Nanobody variants against a putative LuxR-family transcriptional regulator from Cyanophyceae

The target, possibly a single domain of this regulator: MAQPGPAFPGPSPAFSPGVSAAGTPPVATPAEARVLGLVCRGHSNRDIATALVVSVRTVESHISSLLAKTGCRNRTQLLIWALSAE

The starting nanobody (VHH): QVQLQESGGGLVQPGGSLRLSCAASGFTSIRYVTSWVRQAPGEGREWVSDITSGRGMIFYADSVKGRFTIARDNVKNTLYLLMDSLKSDDTAVYYCARFEIPLGEGVTVREHWGQGTQVTVSS

Predicted structure:
């Protein structure tokens, strides 16, 4: 059964470092990415803190960093940003 | 009326590869996350990977990063998990889940789960 688009991801980007000057979206740190994923699943900051075994203050710090990186004013805008097309 | 249907599980040797599929039907929401979550015997559920609606942001658990790839076919409404370099620790039932994300206060996330597909990594 053929799939539209790629059948499997190929070997990673050993291909073309020379083209990498492309303006890429902001790169979340690994900690920020974990938090953003839980935000995207609708978890509260308290739920995120529990799931990641960190303080709520640490979660708030990661969200603040994500807001700065994405230009969002608040958590709700961050969520809309993450779930919407451009 | 809504349905998530996983397929593609099976028995594979360590170092092997497998592709899981999750067909979604009947959904009308536009803001959601689709996830792979796994559960090993006698353990709690462990989140594996997400992809968001819209821009398709992708997240992986540290335990699978670099080995697993989530992918999406929006025409077929199908989510995939490509699993490479499989280890015995990856043995679990793999569930496809969809979290419909409301934006209003006081509105809870609606969760939808498939039945799961068994992945067994054994020599």
């Amino acid at each position: 059964m053929a799939q539209p688009g790629p059948a499997f991801p190929g070997p990673s980007p050993a291909f073309s470092p020379g083209v990498s000057a492309a303006g890429t979206p902001p790169v979340a740190t690994p900690a920020e990415a974990r938090v953003l994923g839980l935000v995207c699943r609708g978890h509260s900051n308290r739920d995120i803190a529990t799931a990641l075994v960190v303080s709520v203050r640490t979660v708030e710090s990661h969200i603040s960093s994500l807001l700065a990186k994405t230009g969002c004013r608040n958590r709700t805008q961050l969520l809309i940003w993450a779930l919407s097309a451009e | 009326q809504v349905q998530l249907q996983e397929s593609g599980g099976g028995l594979v040797q360590p170092g092997g590869s497998l592709r899981l599929s999750c067909a979604a039907s009947g959904f009308t929401s536009i803001r959601y996350v689709t996830s792979w979550v796994r559960q090993a015997p006698g353990e709690g559920r462990e989140w594996v990977s997400d992809i968001t609606s819209g821009r398709g942001m992708i997240f992986y658990a540290d335990s699978v990063k670099g080995r697993f790839t989530i992918a999406r076919d929006n025409v077929k409404n199908t989510l995939y998990l490509l699993m490479d370099s499989l280890k015995s620790d990856d043995t679990a039932v793999y569930y496809c889940a969809r979290f419909e994300i409301p934006l209003g206060e006081g509105v809870t996330v609606r969760e939808h789960w498939g039945q799961g597909t068994q992945v067994t990594v054994s020599s």

The site centres on two helical stretches of the target, A33 to R41 and L79 to L83, and their neighbouring loops. The binder's CDR2 hydrogen-bonds to the target backbone from W81 to S84, while binder D50 forms a salt bridge with target R41. Numbering is sequential along each chain and follows no antibody scheme. All structures and outcomes here are computed from models of the interface, and none is measured.

1. G54H is predicted to be harmful relative to the start. Binder G54, in CDR2, shares a backbone hydrogen bond with target L83, whereas the histidine variant has no reliable placement. The loop may need glycine's small size or unusual backbone freedom.

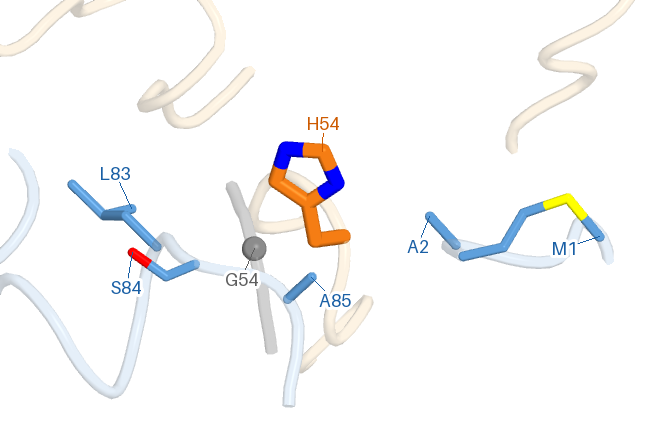
G54H, with the old residue in gray, the new in orange, and target residues including L83, S84 and A85 in blue. Only one of the repeated predictions is pictured each time, with dashes for its possible hydrogen bonds; the text counts only contacts that most of the models share.

2. G54F also comes out as harmful in the prediction. The complex becomes uncertain, so the bond to target L83 cannot be traced. Polar and nonpolar rings both fare badly, which suggests a problem of shape.

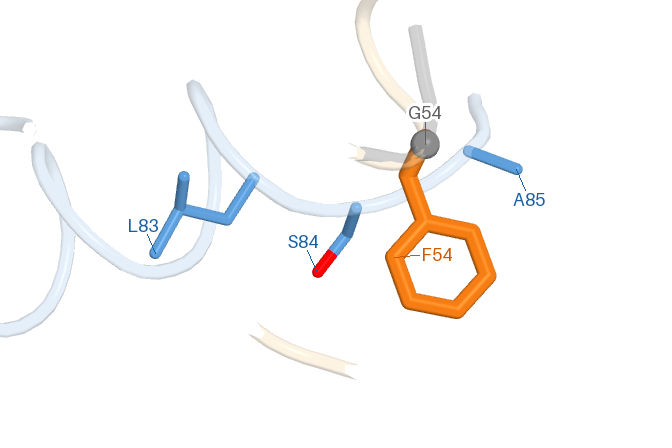
G54F laid onto the earlier pose, beside target L83, S84 and A85.

3. S53D and V109T together are predicted to be harmful. Originally, CDR2's S53 hydrogen-bonds to the backbone of target L83, and CDR3's V109 rests against target G42. Aspartate cannot normally donate a hydrogen bond as serine does, but the variant lacks a dependable pose and either edit could be responsible.

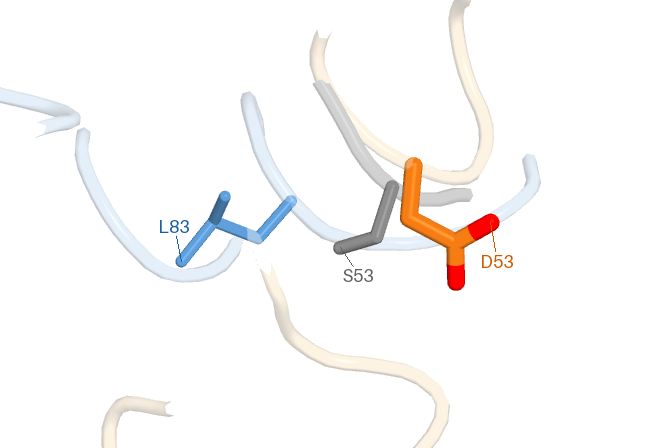
S53D beside target L83.

4. For R31N, in CDR1, the predicted effect is harmful. Arginine lies against target L83, which the shorter asparagine may fail to reach, although the new model is too uncertain to show this.

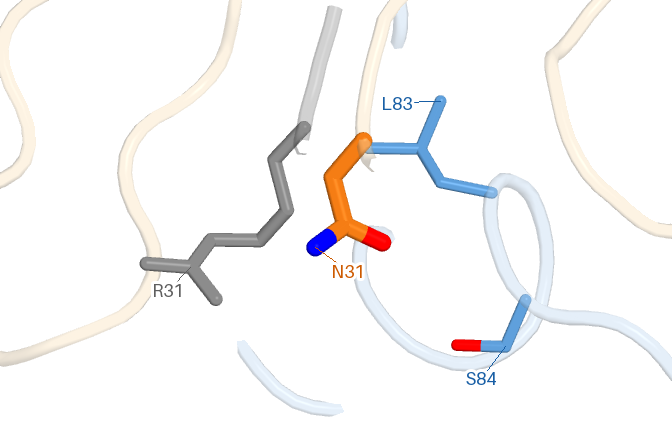
R31N with target L83 and S84.

5. M57L is predicted to be helpful, and this variant replaces the start as the best design so far. The CDR2 methionine touches target L36, W81 and A82, and leucine keeps the latter two. The binder shifts, and its framework L82 loses contact with target P9. These losses do not explain the gain, though a less flexible side chain may cost less to hold in place.

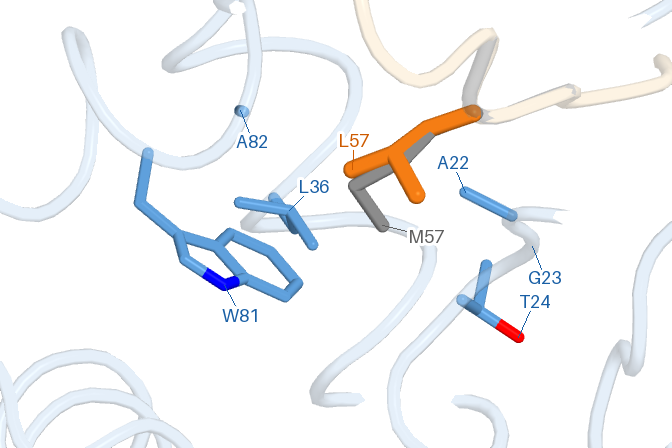
M57L, with the old binder laid onto the new pose, near target L36, W81 and A82.

6. Adding S35Y to the L57 design is predicted to be harmful. This CDR1 serine only grazes target R41, and with tyrosine no clear binding arrangement emerges. There may be too little room for a ring.

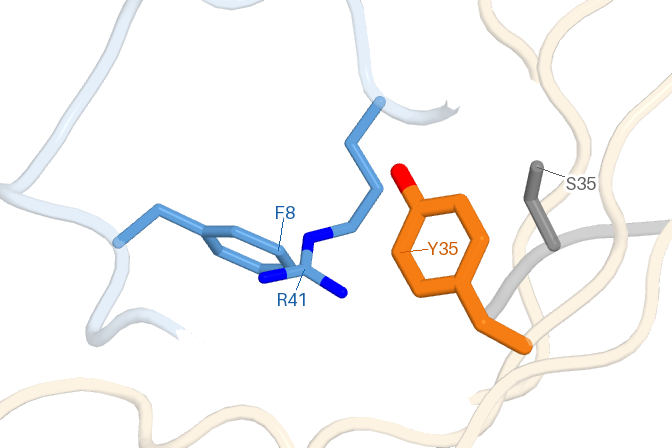
S35Y with target F8 and R41.

7. F59Y is predicted to be very harmful. Binder F59, in CDR2, covers target T24, A33, L36 and G37. The variant cannot be placed with confidence, but burying a hydroxyl against this largely nonpolar patch would plausibly be costly.

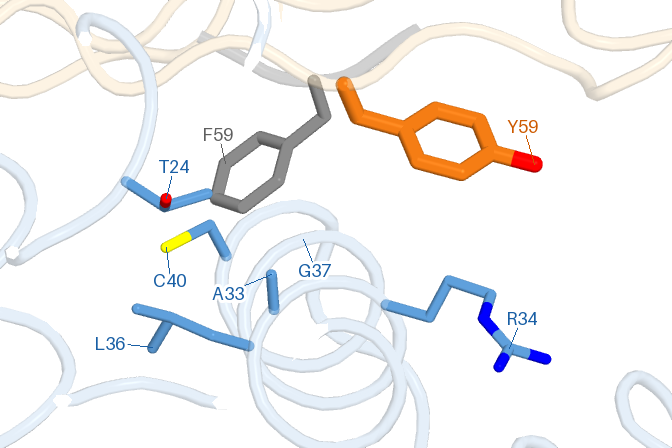
F59Y among target T24, A33, L36 and G37.

8. The combination of V33I and G54Y is strongly harmful in the prediction. Beforehand, CDR1's V33 contacts target C40 and R41, and binder G54 bonds to the backbone of target L83. Afterwards the pose is unresolved. Another ring at position 54 fits the earlier pattern, though V33I may contribute.

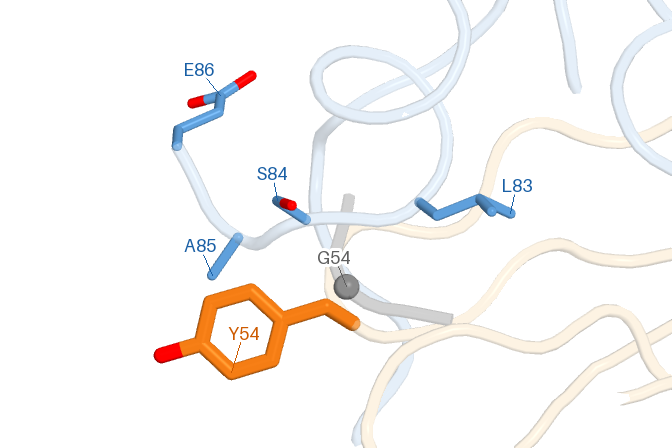
G54Y laid onto the earlier pose, beside target L83 to E86.

9. V33I paired with R55L is predicted to be very harmful. Binder R55, in CDR2, hydrogen-bonds to the backbone of target W81 and S84 and lies along W81, A82 and E86. Leucine's side chain cannot make such bonds, and isoleucine might crowd target C40 and R41. No trustworthy pose is available, and neither edit is isolated.

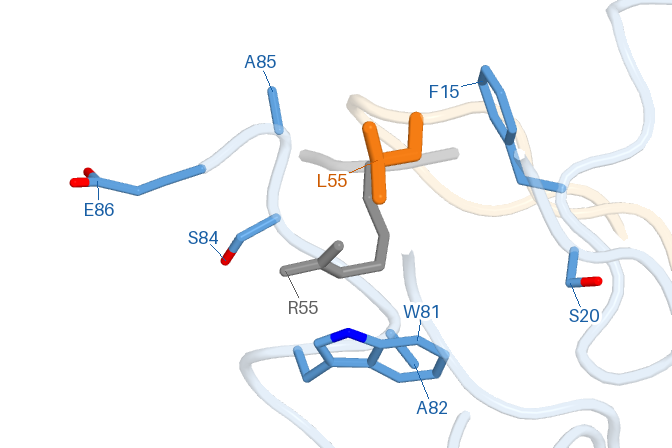
R55L with target W81, A82, S84 and E86.

10. With L57V, the predicted effect is strongly harmful. Leucine sits against target W81 and A82, while the valine variant's position is uncertain. Valine is shorter than both leucine and methionine and branches closer to the backbone, so reach probably matters here.

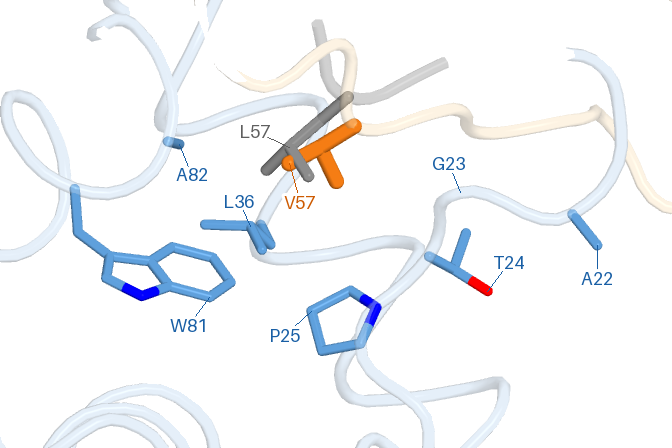
L57V near target L36, W81 and A82.

11. T34D and P102Q together are predicted to be very helpful, and both are carried forward. Neither position, in CDR1 and CDR3 respectively, consistently touches the target before or after. The binder moves, however: its S35 gains a hydrogen bond to target R41, its V107 meets target L79, and its W47 leaves target R41. An indirect effect on loop shape is plausible, but the credit belongs to the pair.

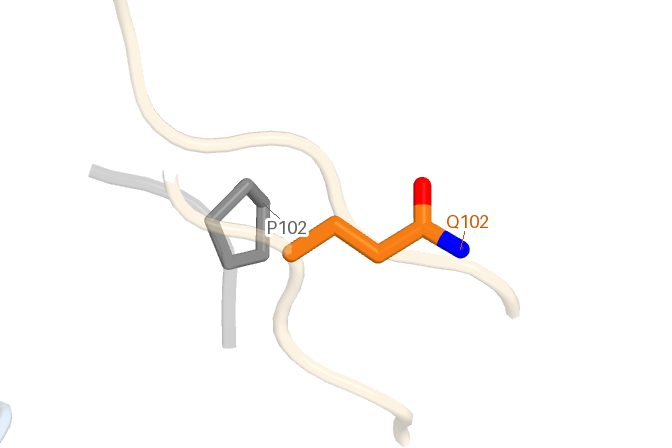
P102Q, with no target residue close enough to draw.

12. I58R is predicted to be helpful and joins the best design so far. This CDR2 position stays peripheral, with isoleucine brushing target A7 and arginine brushing target A14 and F15. The pose adjusts, bringing the binder's framework W47 against target F8 and P11, which may matter more than the arginine's own contacts.

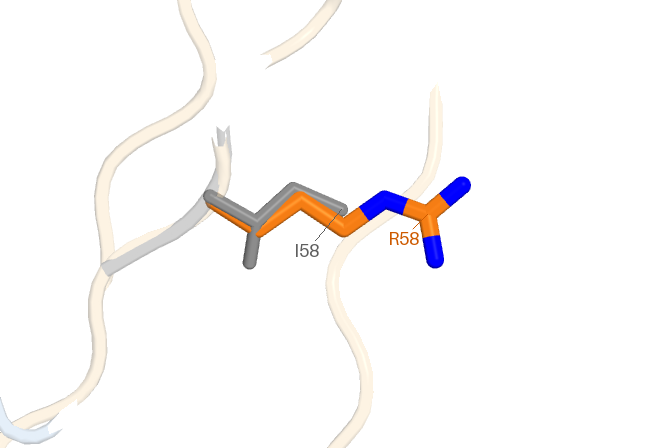
I58R, with the old binder laid onto the new pose and no target residue close enough to draw.

13. F99Y, in CDR3, is predicted to be harmless but brings no clear gain, so phenylalanine stays. Either ring rests against target R41, and the hydroxyl seems to make little difference.

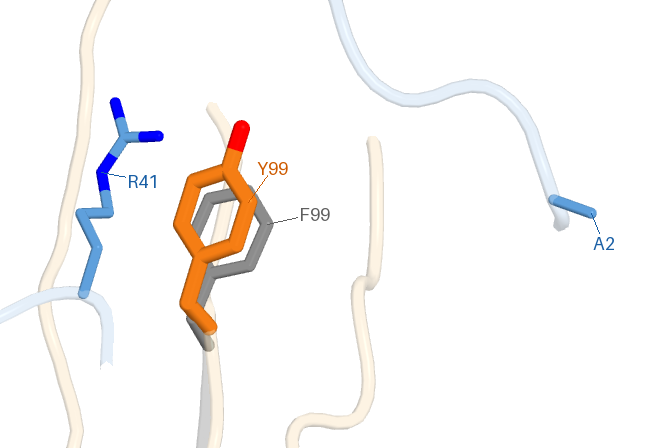
F99Y with target A2 and R41.

14. T52M with R55W is very harmful according to the prediction. CDR2's T52 nestles against target C40 and L83 and hydrogen-bonds to the backbone of target A82, beside the bonds made by binder R55. Two bulky replacements could disrupt this network, but the resulting model is unreliable and their effects cannot be separated.

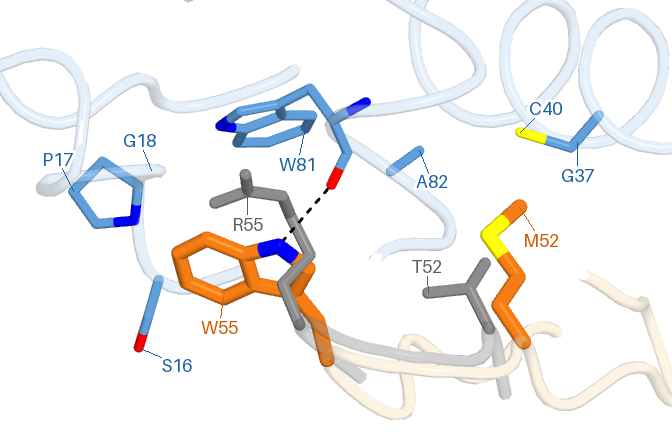
R55W and T52M near target C40, W81 and A82.

15. On its own, R55F is predicted to be very harmful. Phenylalanine still touches target W81 and E86, but the contact with target A82 and the hydrogen bonds to W81 and S84 disappear. As the pose changes, binder V33 gains target R41, while binder W47 loses target F8 and P11 and binder L57 loses target W81. Packing alone apparently cannot replace arginine's hold on the backbone.

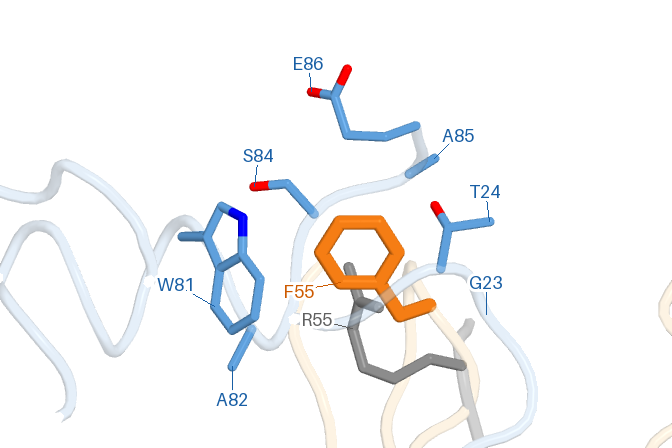
R55F with target W81, A82, S84 and E86.

16. R55Y plus F99I is predicted to be harmful. Isoleucine keeps the contact with target R41, and tyrosine keeps target W81 and E86 but loses A82 and the hydrogen bonds. That loss is a likely cause, although the pairing leaves open why the drop is smaller than with R55F.

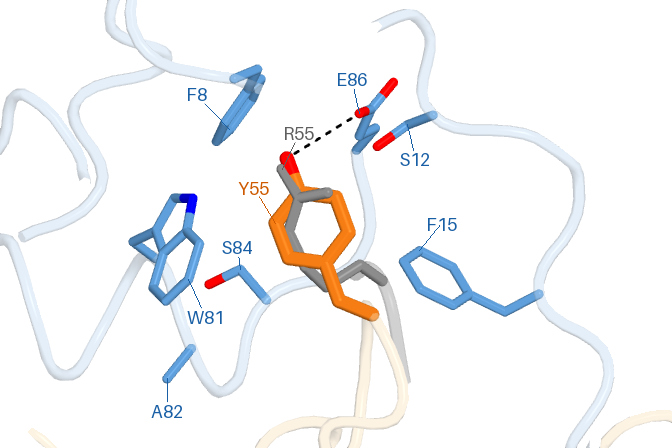
R55Y beside target W81, A82, S84 and E86.

The best design overall carries T34D, M57L, I58R and P102Q, and its predicted interface is far better than that of the start.

Its sequence: QVQLQESGGGLVQPGGSLRLSCAASGFTSIRYVDSWVRQAPGEGREWVSDITSGRGLRFYADSVKGRFTIARDNVKNTLYLLMDSLKSDDTAVYYCARFEIQLGEGVTVREHWGQGTQVTVSS

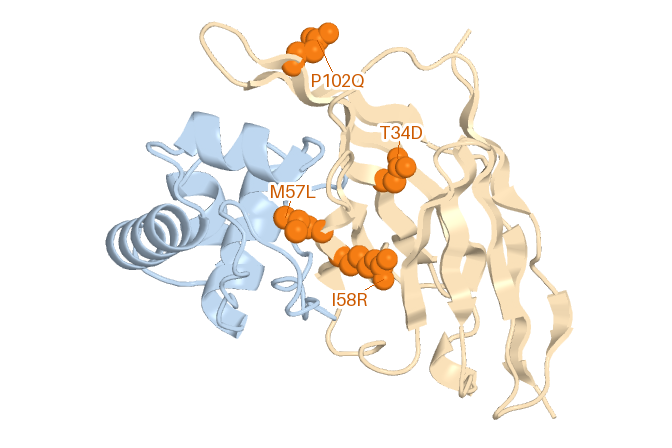
The final complex, with the target in pale blue, the binder in pale orange and side chains that differ from the start as orange spheres.

Against this target, the predictions favor a CDR2 that hydrogen-bonds to the target backbone from W81 to S84, using small hydroxyl side chains at binder T52 and S53 and arginine at 55. Nearby they favor nonpolar packing, with leucine at 57 on target W81 and A82, and phenylalanine at 59 on target P11, L36 and G37. Target R41 is met by a salt bridge from binder D50, a hydrogen bond from S35, and either phenylalanine or tyrosine at 99.

Around this core, binder R31 and the hydrophobic CDR3 residues I101, L103 and V107 cover target L79, I80 and L83, and binder V33 touches target C40. Framework W47 and Y60 engage the target's N-terminal loop. The models also favor the binder's D34 and Q102 as a pair, and R58, despite their having little or no direct contact. They argue against rings at binder positions 35 and 54, asparagine at 31, valine at 57, a hydroxyl on the ring at 59, and trading R55 for a hydrophobic or aromatic side chain.